The target is the large ribosomal subunit protein uL29 from the Parcubacteria group.

Target sequence: MDFQDISKKSKEDLQTLLSEQREELRELRFKLAANQLKSVRKVRVARNTIARIQTRLKQMQSEETTTA

Starting nanobody, numbered sequentially along the chain: QVQLVESGGGLVQTGGSLRLSCAASGRTSSIKLYGWFRQAPGKEREFVSSITRSGGFTFYANSVKGRFTISRDNAKNTVYLQMNSLKAEDTAVYYCAASEVLLVFSPDPEDWDYWGQGTQVTVSS

The predicted pose of the binder on its target:
């Protein structure tokens, strides 16, 4: 189950994925509050995905700052 | 209610190619992600590949990266898995799956909402 695609995505792609994942988390939280979400695991997955994307973007930003 | 129907499985020799298809029908507007899983005899179902509904992002397990290509035809509501350079370890039942949420890093079958019946792929030497 190895899954390492995030490190190979461009900064633009990661920003797009982050925006989409944040919107998804907002929808999941709304459904949870309305008692319409069948699996709270999906909220945890979305939060973890956001955190991994943010970590990679921060790494890329540090790389740019160091070279500039 | 989404229904997924796989096709294109079969017997192929090592080094050969196959193209799997998954036709989606029903309330597909709620689907955000399509994927392929496979299950070899005596093993757990494992993630193979996924593609966003828009087709903008694709994801692959390391074991198939460079050999398999996932694609989607928006007009036909059909997802494809092009499998090249097939190996004996690729022998499995391949399942199409769909999720109503975007599962960028979730290869766990438990997180997917809809499943097809599976199509057998057998790679012989």
């Amino acid at each position: 189950m190895d899954f390492q695609d995030i490190s190979k995505k461009s900064k633009e792609d990661l920003q797009t994925l982050l925006s989409e994942q944040r919107e998804e988390l907002r929808e999941l939280r709304f459904k949870l509050a309305a008692n319409q979400l069948k699996s709270v695991r999906k909220v945890r997955v979305a939060r973890n995905t956001i955190a991994r994307i943010q970590t990679r973007l921060k790494q890329m930003q540090s790389e740019e700052t160091t070279t500039a | 209610q989404v229904q997924l129907v796989e096709s294109g499985g079969g017997l192929v020799q090592t080094g050969g190619s196959l193209r799997l298809s998954c036709a989606a029908s029903g309330r597909t507007s709620s689907i955000k992600l399509y994927g392929w899983f496979r299950q070899a005899p005596g093993k757990e179902r494992e993630f193979v590949s996924s593609i966003t509904r828009s087709g903008g992002f694709t994801f692959y397990a390391n074991s198939v990266k460079g050999r398999f290509t996932i694609s989607r035809d928006n007009a036909k509501n059909t997802v494809y898995l092009q499998m090249n350079s097939l190996k004996a370890e690729d022998t499995a039942v391949y399942y199409c799956a769909a999720s109503e949420v975007l599962l960028v890093f979730s290869p766990d079958p438990e997180d997917w909402d809809y499943w097809g019946q599976g199509t057998q792929v057998t790679v012989s030497s």

All structures and outcomes here are computed predictions, not experimental measurements.

Does Thr58Tyr, in the nanobody's CDR2, leave predicted binding intact? Yes, essentially untouched. Both residues hydrogen-bond to the target's Lys9 through their backbone, which probably makes the side chain unimportant. The starting design remains the parent, the best design so far, on which the next trial builds.

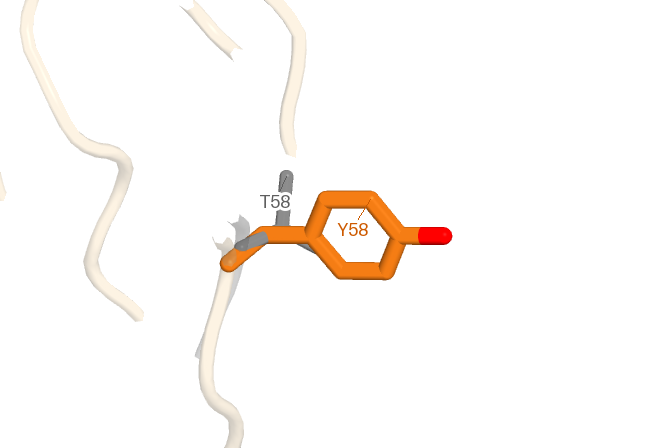
Thr58Tyr, with no target residue near enough to draw; close-ups show old side chains in gray, new ones in orange and target residues in blue. Dashes in these pictures mark polar contacts in a single prediction; a bond that most other predictions lack is treated as absent in the text.

Up, down or flat: how does Leu102Val, in CDR3, affect predicted binding? Flat. Leucine's backbone hydrogen-bonds to the target's Gln21, whereas valine only grazes Gln21 and Glu24. The binder's Phe105 gains contact with target Met1, which may compensate. The parent keeps leucine.

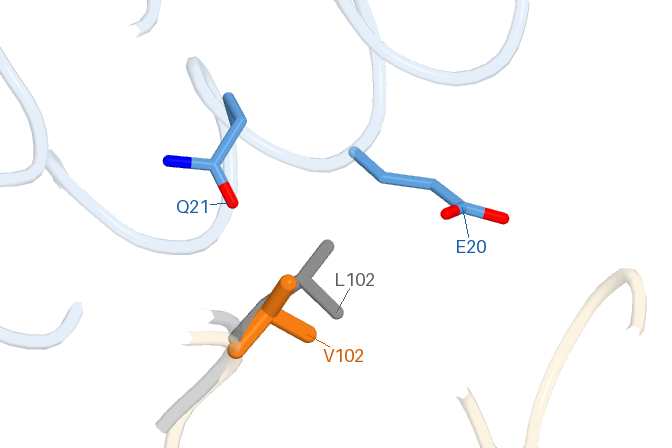
Leu102Val beside target Glu20 and Gln21.

Is predicted binding worse or better with Pro107Leu, in CDR3? Neither. Proline rests against the target's Met1 and leucine against its Phe3. One hydrophobic contact at the target's N-terminus seems as good as the other, and proline stays.

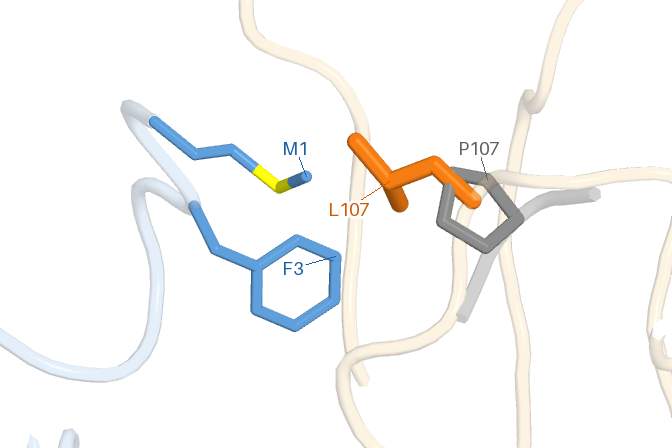
Pro107Leu with target Met1 and Phe3.

Does combining Phe59Val in CDR2 with Val101Pro and Phe105Arg in CDR3 preserve predicted binding? No, it impairs it, and the variant cannot be placed reliably on the target. In the parent, Phe59 lies against target Asp5 and Lys9, Val101 against Glu24, Leu28 and Lys42, and Phe105 among Phe3, Ile6, Thr49 and Ile53. Shrinking a side chain, constraining the loop or putting charge into a largely hydrophobic patch could each hurt, but their effects cannot be separated. None is kept.

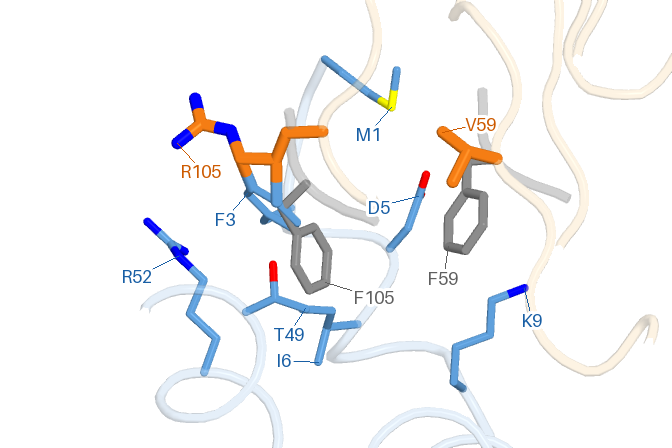
Phe105Arg and Phe59Val with target residues including Phe3, Asp5, Ile6, Lys9 and Thr49.

Does Phe57Met, in CDR2, send predicted binding up, down or neither? Neither. Phenylalanine covers the target's Asp13, Thr16 and Leu17, and methionine trades Thr16 for Lys9. The flexible nonpolar chain appears to substitute adequately for the ring, and the parent is unchanged.

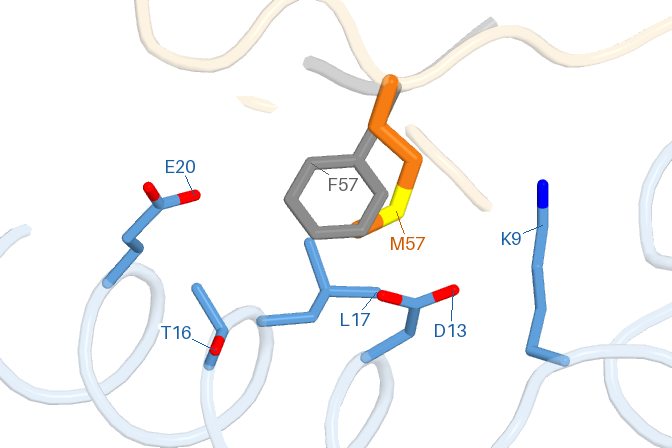
Phe57Met near target Lys9, Asp13, Thr16, Leu17 and Glu20.

Is binding expected to be worse or better with Ser54Arg, in CDR2? Better. Serine has no lasting contact with the target, while arginine forms a salt bridge with its Glu20. A long, positive side chain likely suits this acidic stretch of helix. The variant becomes the parent.

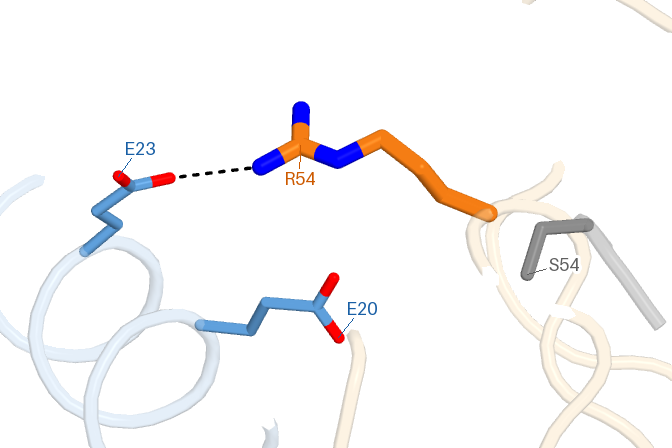
Ser54Arg with target Glu20 and Glu23.

Does predicted binding hold up under Phe57Ile, in CDR2? No, it weakens. Isoleucine touches the same target residues, Asp13, Thr16 and Leu17, so the local contacts do not explain the decline. Elsewhere, the binder's Lys65 loses its salt bridge to target Asp5, and packing shifts around binder Arg54, Leu102 and Leu103. The parent retains phenylalanine.

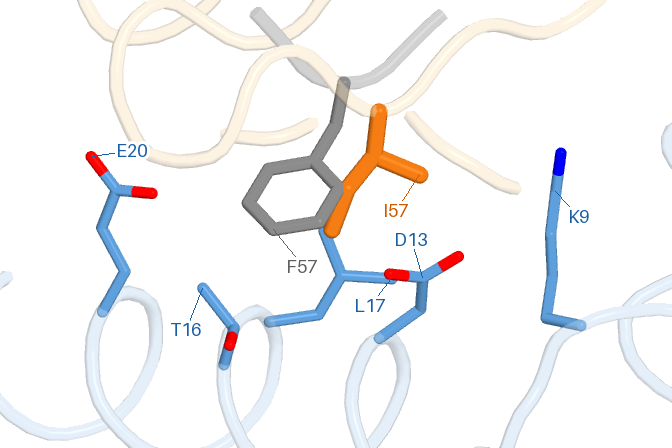
Phe57Ile amid target Lys9, Asp13, Thr16, Leu17 and Glu20.

Up, down or flat: what does Thr58Ala, in CDR2, do to predicted binding? Flat. The backbone hydrogen bond to the target's Lys9 survives, as it does with tyrosine. Since large and small residues serve equally, the main chain seems to do the work. Threonine stays.

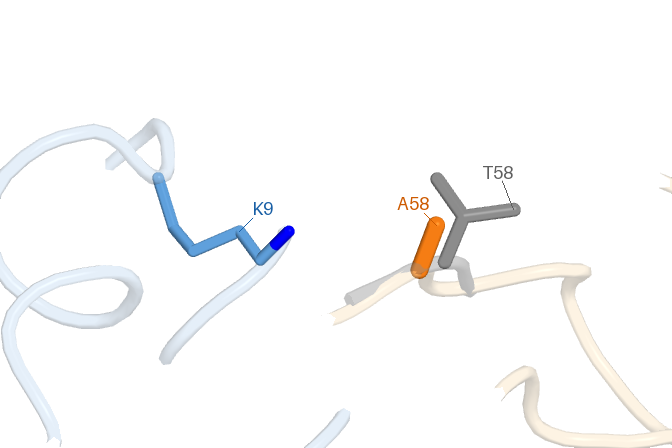
Thr58Ala next to target Lys9.

Is modelled binding worse or better with Phe105Leu, in CDR3? Better. Both residues pack against the target's Ile6 and Thr49, but leucine touches Arg52 in place of Ile53. The neighboring binder residue Val104 also gains contact with target Gln21. A smaller hydrophobic side chain may let the loop settle more closely. This is the new parent.

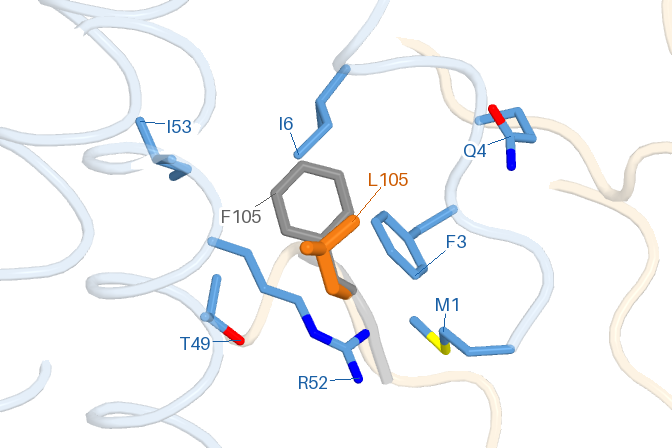
Phe105Leu with target residues including Ile6, Thr49, Arg52 and Ile53.

Do Phe59Val in CDR2 and Leu103Met and Leu105Phe in CDR3 together leave predicted binding intact? No, they impair it severely, and no dependable bound arrangement emerges. In the parent, Phe59 contacts target Ile6, Lys9 and Leu17, Leu103 contacts Lys42, Val45 and Ala46, and Leu105 contacts Ile6, Thr49 and Arg52. Restoring Phe105 undoes a gain, but earlier designs dock with that residue, so it is unlikely to be the whole cause. Phe59Val is shared with the other variant that cannot be placed, which makes it suspect, though it is never tested alone. All are discarded.

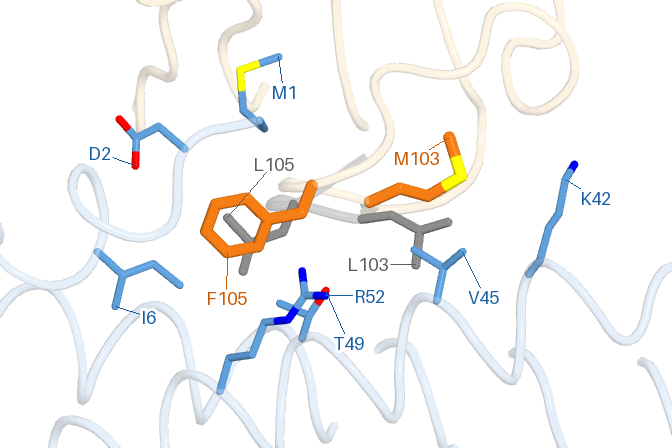
Leu105Phe and Leu103Met with target residues including Ile6, Lys42, Val45, Thr49 and Arg52.

Does predicted binding go up, go down or stay flat with Gly55Ser and Phe57Ile in CDR2 plus Pro107Thr in CDR3? It goes up. Glycine has no stable target contact, whereas serine's hydroxyl can hydrogen-bond to target Glu20. Ile57 still covers target Asp13, Thr16 and Leu17, and Thr107 still touches Met1.

Elsewhere, the binder's Arg54 adds a salt bridge to Glu23, its Leu102 adds a backbone hydrogen bond to Glu24, and its Val104 shifts its packing from Gln21 to Leu17. The new polar bonds plausibly help, especially as Phe57Ile alone is unfavorable in an earlier parent, but no single mutation can be credited. All three carry forward.

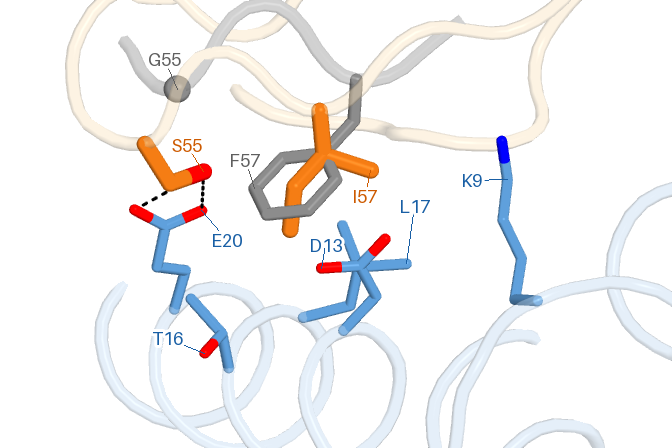
Phe57Ile and Gly55Ser with target Lys9, Asp13, Thr16, Leu17 and Glu20.

Is predicted binding worse or better with Val104Pro, in CDR3? Better. Proline keeps valine's packing against the target's Leu17 but gives up its backbone hydrogen bond to Gln21, and the binder's Asp108 loses its salt bridge to Arg41. In exchange, binder Phe47 and Phe59 meet target Gln4, and Leu105 forms a main-chain hydrogen bond with Gln4's backbone. Proline's ring may hold the loop in a shape that suits the target's N-terminal segment. The variant takes over as parent.

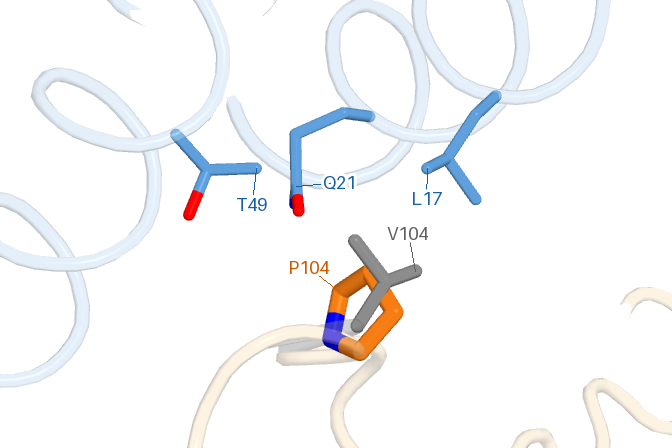
Val104Pro with target Leu17, Gln21 and Thr49.

Does Glu110Gln, in CDR3, leave modelled binding intact? Yes, about the same. Glutamate only brushes the target's Arg41 and glutamine makes no persistent contact, so this charge probably contributes little. The binder's Leu105 also loses contact with target Phe3, at no evident cost. Glutamate stays.

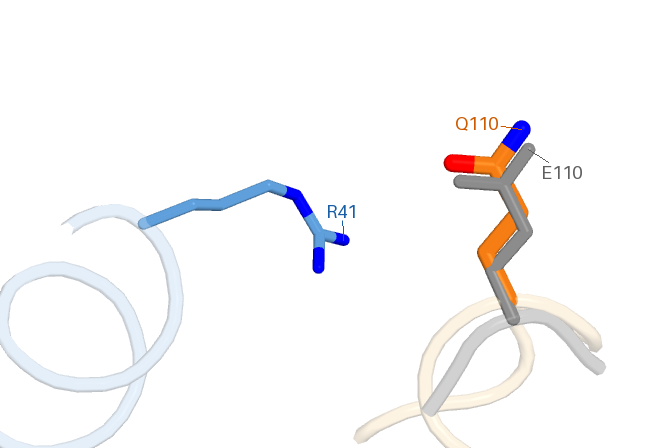
Glu110Gln near target Arg41.

Up, down or flat: where does Ser55Asp, in CDR2, take predicted binding? Down. Serine hydrogen-bonds to the target's Glu20. Aspartate lies against Thr16 and Glu20 without that bond and brings two negative charges together, so repulsion is a likely cause. Binder Leu105 loses contact with target Phe3 here too. The parent keeps serine.

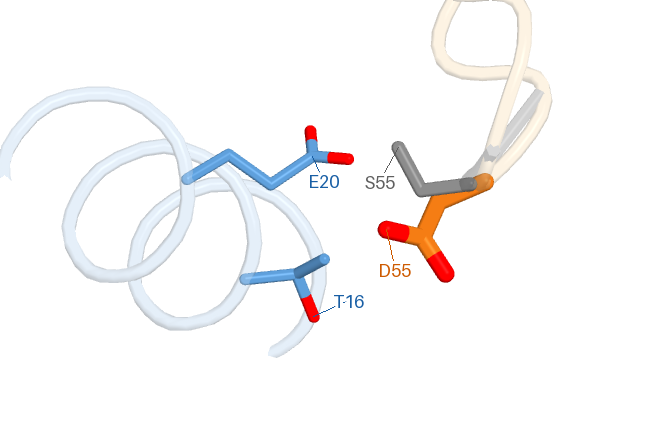
Ser55Asp beside target Thr16 and Glu20.

Is binding predicted to be worse or better with Ser106Phe, in CDR3? Worse. Serine skims the target's Met1 and Asp2, while phenylalanine packs against Val45. However, binder Phe47 and Phe59 lose target Gln4, and Val101 loses Leu28. Binder Ile57 gains contact with Lys9, and Lys65 pairs with Asp5 but sits near the like-charged Lys8. The bulky ring seems to displace the interface, costing more than it adds, and is not kept.

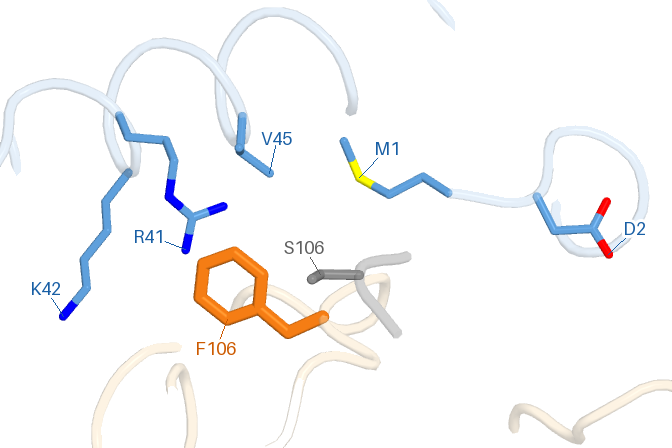
Ser106Phe with target Met1, Asp2, Arg41, Lys42 and Val45.

Does Trp112Phe, in CDR3, preserve predicted binding? Yes, essentially unchanged. Neither ring touches the target consistently. The binder's Thr107 gains a hydrogen bond to the backbone of target Asp2 while its Asp113 loses a salt bridge to Lys42, changes that may cancel. Tryptophan stays.

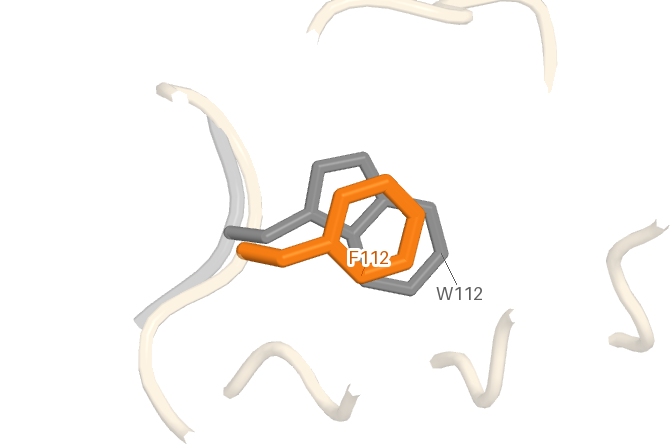
Trp112Phe, with no target residue close enough to show.

The best design overall carries Ser54Arg, Gly55Ser, Phe57Ile, Val104Pro, Phe105Leu and Pro107Thr. Its interface is modelled with confidence, and it is predicted to bind far better than the starting nanobody.

Final sequence: QVQLVESGGGLVQTGGSLRLSCAASGRTSSIKLYGWFRQAPGKEREFVSSITRRSGITFYANSVKGRFTISRDNAKNTVYLQMNSLKAEDTAVYYCAASEVLLPLSTDPEDWDYWGQGTQVTVSS

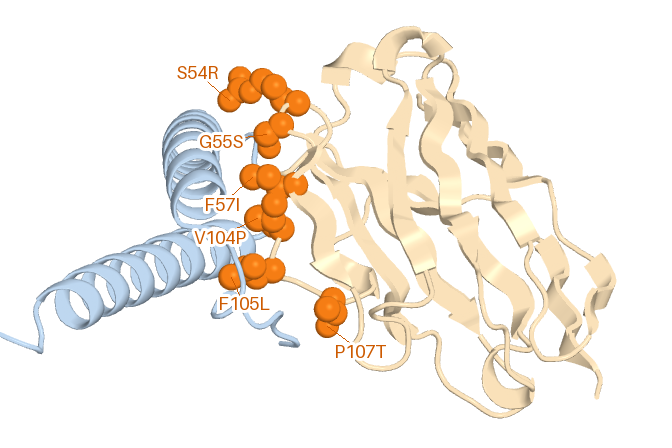
The final complex, with the target pale blue, the binder pale orange and side chains that differ from the start as orange spheres.

Against this target, the predictions favor charge matching around a hydrophobic center. The target's acidic helix face suits positive residues and hydrogen-bond donors: binder Arg54 for Glu20 and Glu23, Ser55 for Glu20, and Lys32 in CDR1 for Glu24 and Glu27. The target's Arg41 and Lys42 pair with binder Asp111 and Asp113, although those positions and Lys32 are never varied.

Nonpolar binder residues at 57, 59 and 101 to 105 provide most of the packing. Proline is favored at 104, against target Leu17, and leucine over phenylalanine at 105, against target Phe3, Gln4, Ile6 and Thr49. Binder position 58 works through its backbone, and 107, 110 and 112 tolerate the substitutions tried. The predictions argue against negative charge at 55, a bulky ring at 106, isoleucine at 57 as a lone change, and replacing Phe59 together with CDR3's central hydrophobic residues.